Side-chain swaps in a nanobody designed against TonB

The target was the energy transducer TonB from Parashewanella hymeniacidonis: MPINAAGKFNQYWITEKDQQNTILTLKQRNLLQKHSVKVVATYLVDSNGNVYDVKITESNGEGLFAEKVKLSLQRRVYKPAKTNPNRQPVYNRSQAEFAINKK

The starting binder was a 121-residue nanobody (VHH): QVQLQESGGGLVQPGGSLRLSCAASGRISSNYDMSWFRQAPGKEREFVAVASLGGGKTFYADSVQGRFTVSRDDAKNTVYLQMNSLKPEDTAVYYCAIEDFPSSLSLRIYWGQGTQVTVSA

In silico complex, binder last:
């Protein structure tokens, strides 16, 4: 049974692979020139360290960043932390931030 | 911190060419894109071109596709913009940017000071 990580995700799972697609669309770039974007997602990490059930729960990105965050999380692979020898599946909440530094 | 130094701007006649350069220094993560934006007087800053780190992926705004070529020298942390067949509507301040991705879930953008490109008869 998966448990809620309750802010202790790093005691269960450590990032092993973090595939990055860095090219942004024109709409994404135009939005980031106006304001920073925050996207909050929930997801399951299973006993193999794979990500499932990704849901976007908050976004000020007008939908433009939801797919990027979903795909990024779905492509991640985790390995068990030293404190998680039994590979306990967990639900986690992550905040993605796409910040602009204005001149 | 991250610093960007642009060069290569100037005055050119329509149909001419210019090559912009931008060197980056300071602390950057191991995964970043280098890009060009431009801002004409009275207009919002707009995306021009981007080159990915080591991957060879490039992407251009429709207005410059086929006329501009972005490239980079990863060893020197330098991005270039070759601008051919220049038009008066290309007149703008051109900004270099670092699109720094510390993880797949975060982005920070660092801007250069800009270099003026003027295309006039």
């Amino acid at each position: 049974m998966p448990i809620n990580a309750a802010g202790k995700f790093n005691q269960y799972w450590i990032t092993e692979k973090d595939q990055q697609n860095t090219i942004l669309t024109l709409k994404q770039r135009n939005l980031l020139q106006k304001h920073s974007v925050k996207v909050v997602a929930t997801y399951l990490v299973d006993s193999n360290g794979n990500v499932y059930d990704v849901k976007i729960t908050e976004s000020n990105g007008e939908g433009l960043f939801a797919e990027k965050v979903k795909l990024s999380l779905q492509r991640r692979v985790y390995k068990p932390a030293k404190t998680n020898p039994n590979r306990q599946p967990v639900y986690n909440r992550s905040q993605a931030e796409f910040a602009i530094n204005k001149k | 911190q991250v610093q960007l130094q642009e060069s290569g701007g100037g005055l050119v006649q329509p149909g001419g060419s210019l090559r912009l350069s931008c060197a980056a220094s300071g602390r950057i993560s191991s995964n970043y894109d280098m890009s060009w934006f431009r801002q004409a007087p009275g207009k919002e800053r707009e995306f021009v071109a981007v080159a990915s780190l080591g991957g060879g992926k490039t992407f251009y705004a429709d207005s410059v596709q086929g006329r501009f070529t972005v490239s980079r020298d990863d060893a020197k942390n330098t991005v270039y913009l070759q601008m051919n067949s220049l038009k008066p509507e290309d007149t703008a301040v051109y900004y270099c940017a670092i699109e720094d991705f510390p993880s797949s879930l975060s982005l920070r953008i660092y801007w250069g000071q800009g270099t003026q490109v003027t295309v006039s008869a």

The site on TonB took in a loop from Asp18 to Leu24, helical residues from Leu26 to Lys34 and from Lys68 to Arg76, and a strand and adjoining loop from Ser94 to Lys102. All structures and changes in binding were computed, and none was measured. Numbering runs sequentially along each chain and follows no antibody scheme. Each mutant was made from, and compared with, the best design up to that point, called the parent.

The predicted effect of F59Y was that binding became neither stronger nor weaker. Phe59, in the binder's CDR2, had rested against target Ile23, whereas tyrosine found no lasting contact. That contact seemed to contribute little, and the parent stayed as it was.

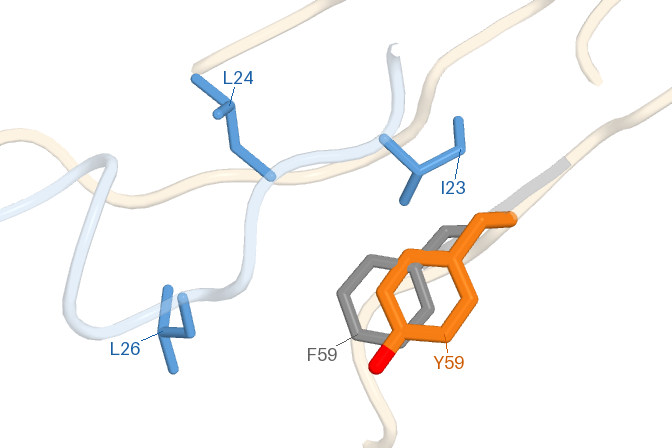
F59Y beside target Ile23, Leu24 and Leu26, with the old side chain gray, the new one orange and target residues blue. These views use one predicted model apiece and draw its polar contacts as dashes; the text goes by what most predictions agree on, which may be fewer bonds.

One would have expected the S106W mutant to bind more weakly than the parent. Ser106 in CDR3 only grazed target Glu97 and Phe98, and with tryptophan the binder could not be placed reliably. There may have been too little room for so large a ring beside the target strand. Serine was kept.

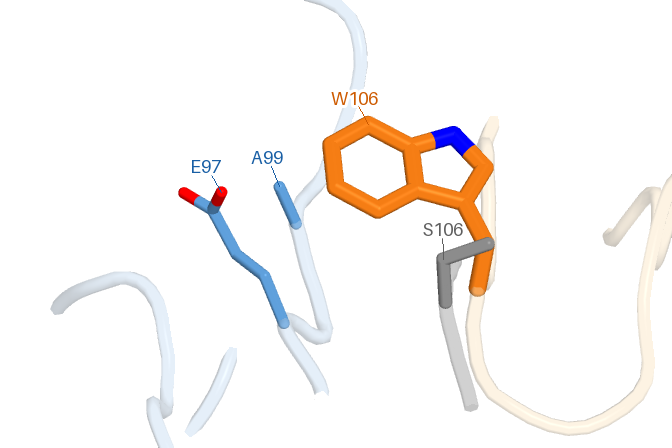
S106W with target Glu97 and Ala99.

Modelling estimated that N31Y left binding about the same. Asn31 in CDR1 had hydrogen-bonded to target Gln20 and packed against it, while tyrosine only brushed target Gln20 and Thr22. The bond appeared dispensable, but the swap offered no gain and was dropped.

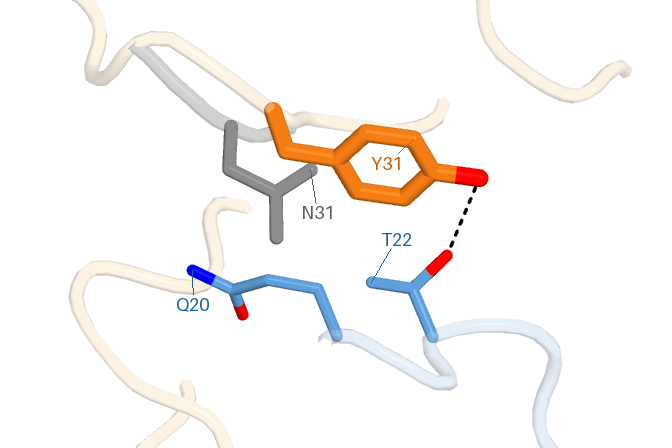
N31Y with target Gln20 and Thr22.

In predicted binding, the F101L mutant was impaired. The ring of Phe101 in CDR3 had lain against target Thr22 and Leu24, and the leucine version gave no dependable complex. A smaller, branched side chain probably could not cover that loop as the flat ring did, so phenylalanine stayed.

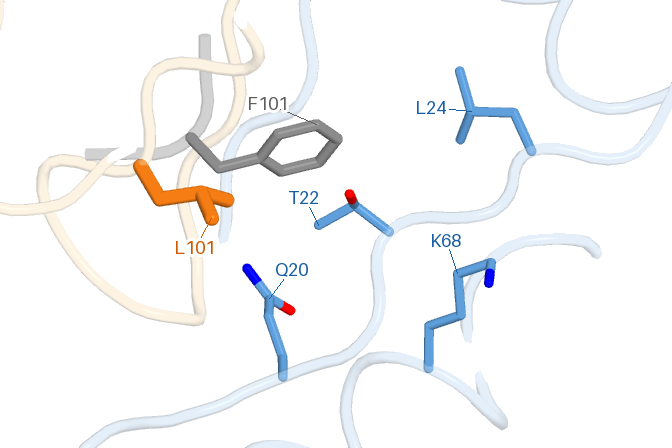
F101L with target Gln20, Thr22, Leu24 and Lys68.

The N31H+I109Y mutant was predicted to bind more tightly than the parent. Binder His31 kept asparagine's hydrogen bond and packing with target Gln20. In CDR3, Tyr109 retained isoleucine's backbone bond to target Asn101, lost the one to target Ala99, and added packing on target Ile100. The backbones of binder Phe101 and Pro102 also gained hydrogen bonds to target Gln20. Neither swap could be credited alone, and both were carried into the new parent.

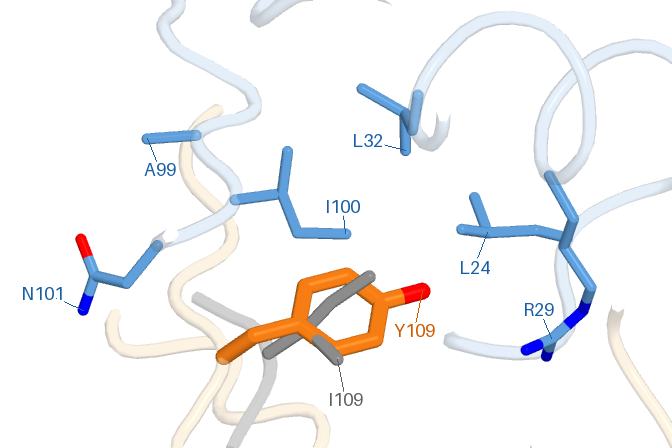
I109Y with target Leu32, Ala99, Ile100 and Asn101.

The predicted effect of L105F was much weaker binding. Leu105 in CDR3 had nestled among target Val69, Leu73, Arg76 and Ala96 while its backbone paired with that of target Glu97. The mutant had no trustworthy bound arrangement and was discarded. The largely nonpolar pocket between helix and strand was plausibly too tight for a ring.

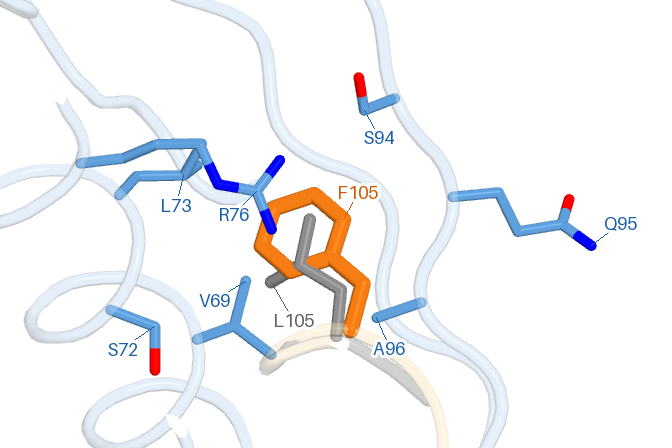
L105F with target Val69, Leu73, Arg76 and Ala96.

The L105K mutant was expected to bind far more weakly than the parent. It too could not be positioned with confidence. Lysine would have brought a positive charge into leucine's greasy pocket, next to target Arg76, which probably made it costly to bury. Leucine was retained.

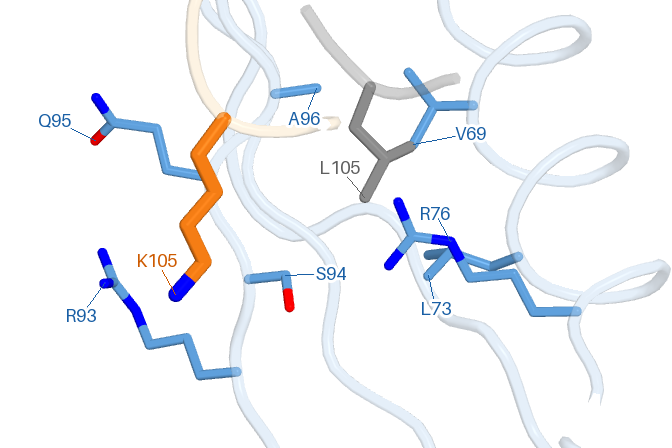
L105K laid onto the parent's pose, with target Val69, Leu73, Arg76 and Ala96.

Modelling estimated that V50D greatly diminished binding. Val50 in CDR2 had packed against target Arg29, and no reliable complex emerged with aspartate. An acid near an arginine can look attractive, but this spot apparently needed compact nonpolar packing instead. The swap was rejected.

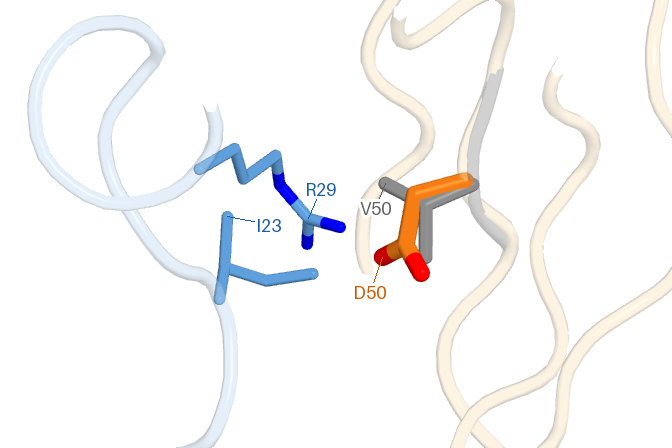
V50D laid onto the parent's pose, with target Ile23 and Arg29.

As for binding, the S106T mutant was computed to be essentially unchanged. Serine had skimmed target Glu97 and Phe98, and threonine skimmed only the former. Binder Asp33 and Phe101 lost their contacts with target Thr22, at no evident net cost. Either small side chain seemed acceptable at this position, and the parent was kept.

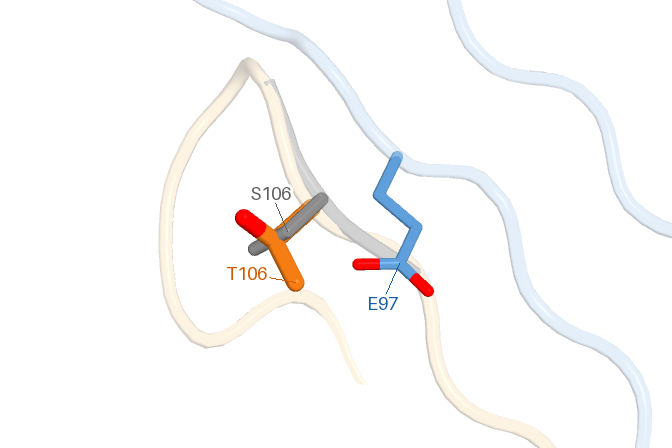
S106T with target Glu97.

The L107M mutant was predicted to hold the target more tightly than the parent did. Like leucine, Met107 in CDR3 packed against target Phe98 and paired its backbone with target Glu97 and Ala99. Elsewhere, binder Phe101 and Pro102 lost their backbone bonds to target Gln20. These contacts did not explain the gain, though flexible methionine may have fitted the surface better. This mutant became the parent.

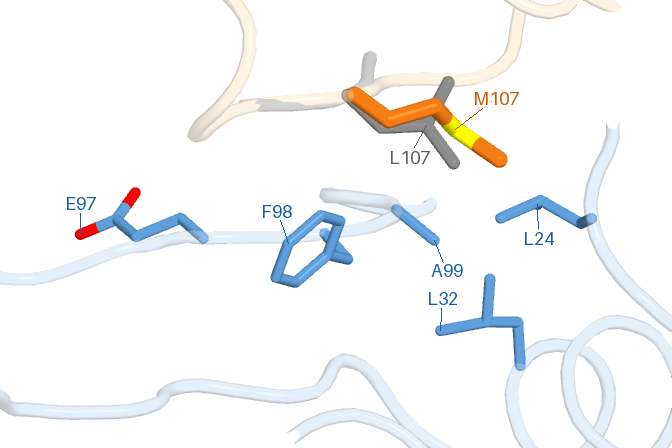
L107M with target Leu24, Leu32, Glu97, Phe98 and Ala99.

The expected effect of D33I was a large loss of binding. Asp33 in CDR1 had hydrogen-bonded to target Thr22 in the starting design, but in this parent it only lightly touched target Asn21 and Ile23. Isoleucine yielded no convincing complex and was dropped. A branched nonpolar group may have been ill suited to the polar edge of that loop.

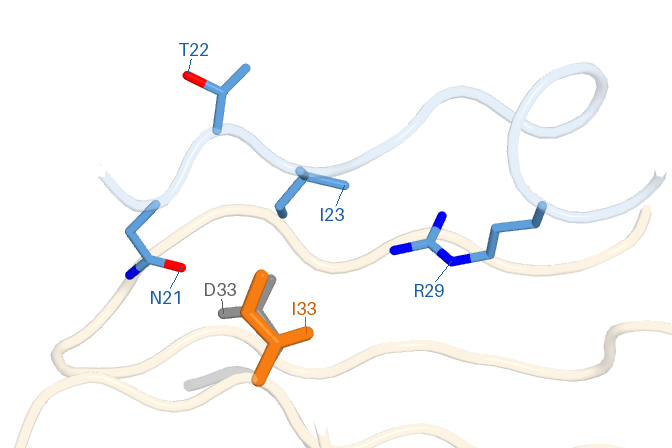
D33I laid onto the parent's pose, with target Asn21, Thr22, Ile23 and Arg29.

One would have expected the E99L mutant to bind more weakly than the parent. Glu99 in CDR3 had formed a salt bridge with target Arg29, whereas leucine leaned on target Leu24. Binder Asp33 took over the bridge and binder Pro102 gained a backbone bond to target Gln20, but framework Arg45 lost its bond to target Gln33. The new contacts apparently did not repay the losses, so glutamate stayed.

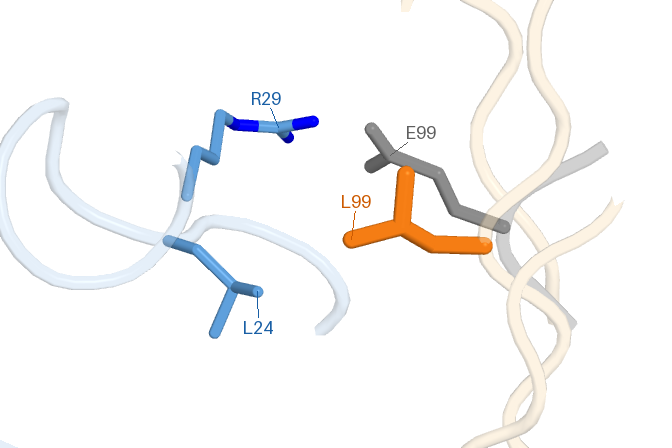
E99L with target Leu24 and Arg29.

Modelling estimated that D33N greatly boosted binding. Where aspartate had made only glancing contact with target Asn21 and Ile23, asparagine hydrogen-bonded to both the backbone and the side chain of target Thr22. The two residues are similar in size, but an amide can donate hydrogen bonds, which neither a carboxylate nor isoleucine's side chain can do. That probably accounted for the gain, and this mutant became the parent.

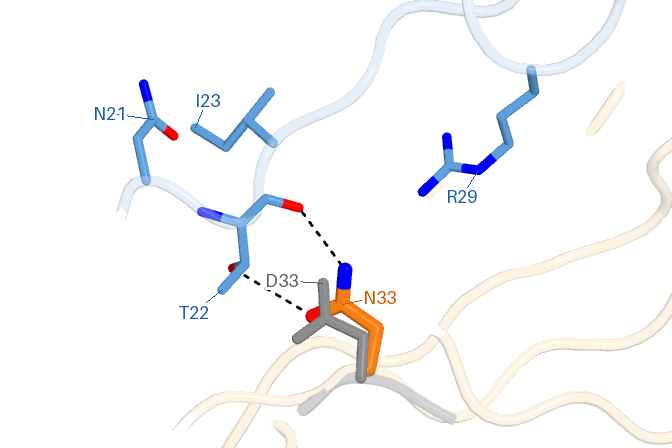
D33N with target Asn21, Thr22, Ile23 and Arg29.

In predicted binding, the L105I mutant was about level with the parent. Isoleucine kept leucine's packing on target Leu73, Arg76 and Ala96 and its backbone bond to target Glu97. It also reached target Val69, which leucine no longer did in this parent. Binder Tyr109 and Trp111 gained bonds to the backbones of target Ala99 and Ile100, respectively, without evident benefit. The pocket seemed to accept either isomer, and leucine was kept.

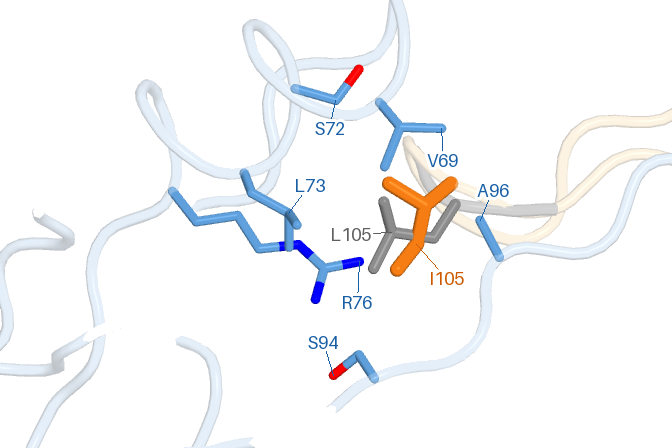
L105I with target Val69, Leu73, Arg76 and Ala96.

The F101L mutant, made this time from the current parent, was predicted to bind far less tightly. Phenylalanine's packing on target Thr22 and Leu24 disappeared, and leucine made just a backbone bond to target Gln20. Binder Ser104 also lost its bond to target Arg76, and binder Tyr109 its packing on target Leu32. New packing elsewhere, on target Ile23, Leu24 and Val69, did not compensate. The ring may have helped seat CDR3 as a whole, and it was retained.

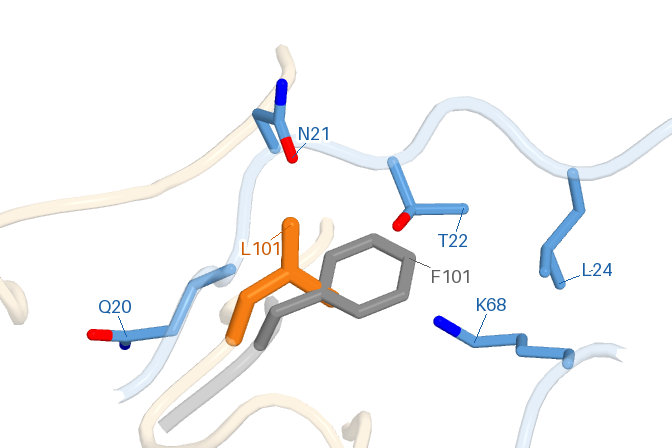
F101L with target Gln20, Asn21, Thr22, Leu24 and Lys68.

The computed effect of Y109F was that binding weakened. In this parent, binder Tyr109 lay against target Leu32 and Ala99. Phenylalanine packed on target Leu32 and Ile100 and made backbone bonds to target Ala99 and Asn101. The result suggested that the hydroxyl mattered, although the contacts did not show why. Tyrosine stayed.

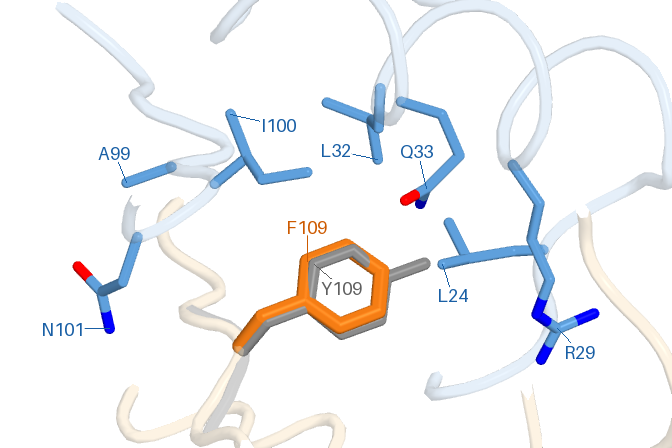
Y109F with target Leu32, Ala99, Ile100 and Asn101.

The V50Y mutant was expected to bind much more weakly than the parent. Tyrosine packed against target Arg29 as valine had, so the contacts offered no explanation. Taken with V50D, the result suggested a position suited to a small nonpolar side chain, and valine was kept.

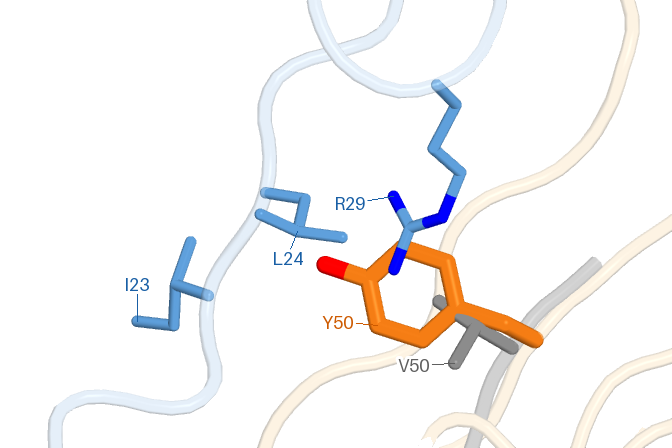
V50Y with target Ile23, Leu24 and Arg29.

Modelling estimated that S104Q sharply diminished binding. Ser104 in CDR3 had bonded to target Asp18 and Arg76 through its hydroxyl, and to target Asp18 and Ser72 through its backbone. Glutamine kept the backbone bond to target Asp18, spread along the target loop as far as Asn21, and hydrogen-bonded to target Gln19, Asn21 and Ser72. Despite this broader contact, serine's short link between target Asp18 and Arg76 was gone, which probably mattered more. The swap was rejected.

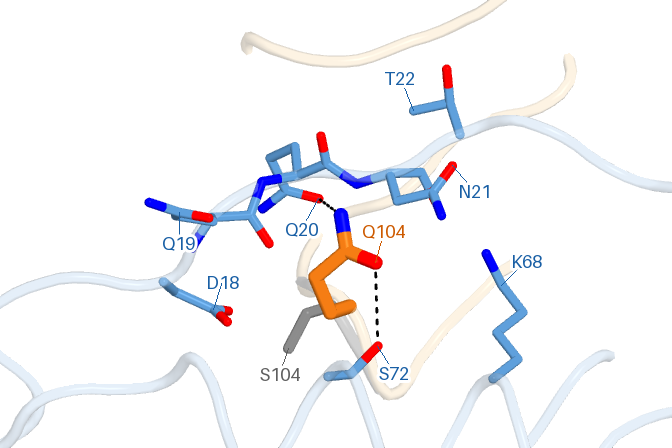
S104Q with target Asp18, Gln19, Gln20, Asn21 and Ser72.

The best design overall carried N31H+D33N+L107M+I109Y. It was predicted to bind far better than the starting nanobody, with a confidently modelled interface.

Its sequence was: QVQLQESGGGLVQPGGSLRLSCAASGRISSHYNMSWFRQAPGKEREFVAVASLGGGKTFYADSVQGRFTVSRDDAKNTVYLQMNSLKPEDTAVYYCAIEDFPSSLSMRYYWGQGTQVTVSA

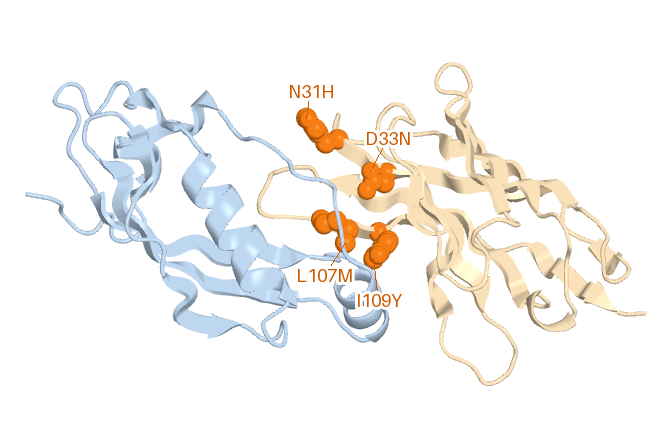
The whole final complex, with the target pale blue, the binder pale orange and the side chains that differ from the start shown as orange spheres.

Taken together, the predictions favored a binder whose CDR3 carried most of the interface, pairing its backbone with the target around Glu97 and Ala99. Within CDR3 they preferred serine at 104 between target Asp18 and Arg76, leucine or isoleucine at 105 in the nonpolar pocket, and a small residue at 106. They also favored phenylalanine at 101 over target Thr22 and Leu24, glutamate at 99 opposite target Arg29, methionine at 107 against target Leu32 and Phe98, and tyrosine at 109. Outside CDR3, they called for asparagine at 33 to bond with target Thr22 and a compact valine at 50, while binder positions 31 and 59 were more forgiving. Framework Phe37, Phe47 and Trp111 packed on the target helix bearing Leu26, Arg29 and Gln33, but were never varied. The changes to avoid, by these predictions, were much larger side chains at binder positions 50, 104, 105 and 106, charge at 50 or 105, nonpolar replacements at 33 or 99, and loss of the ring at 101 or the hydroxyl at 109.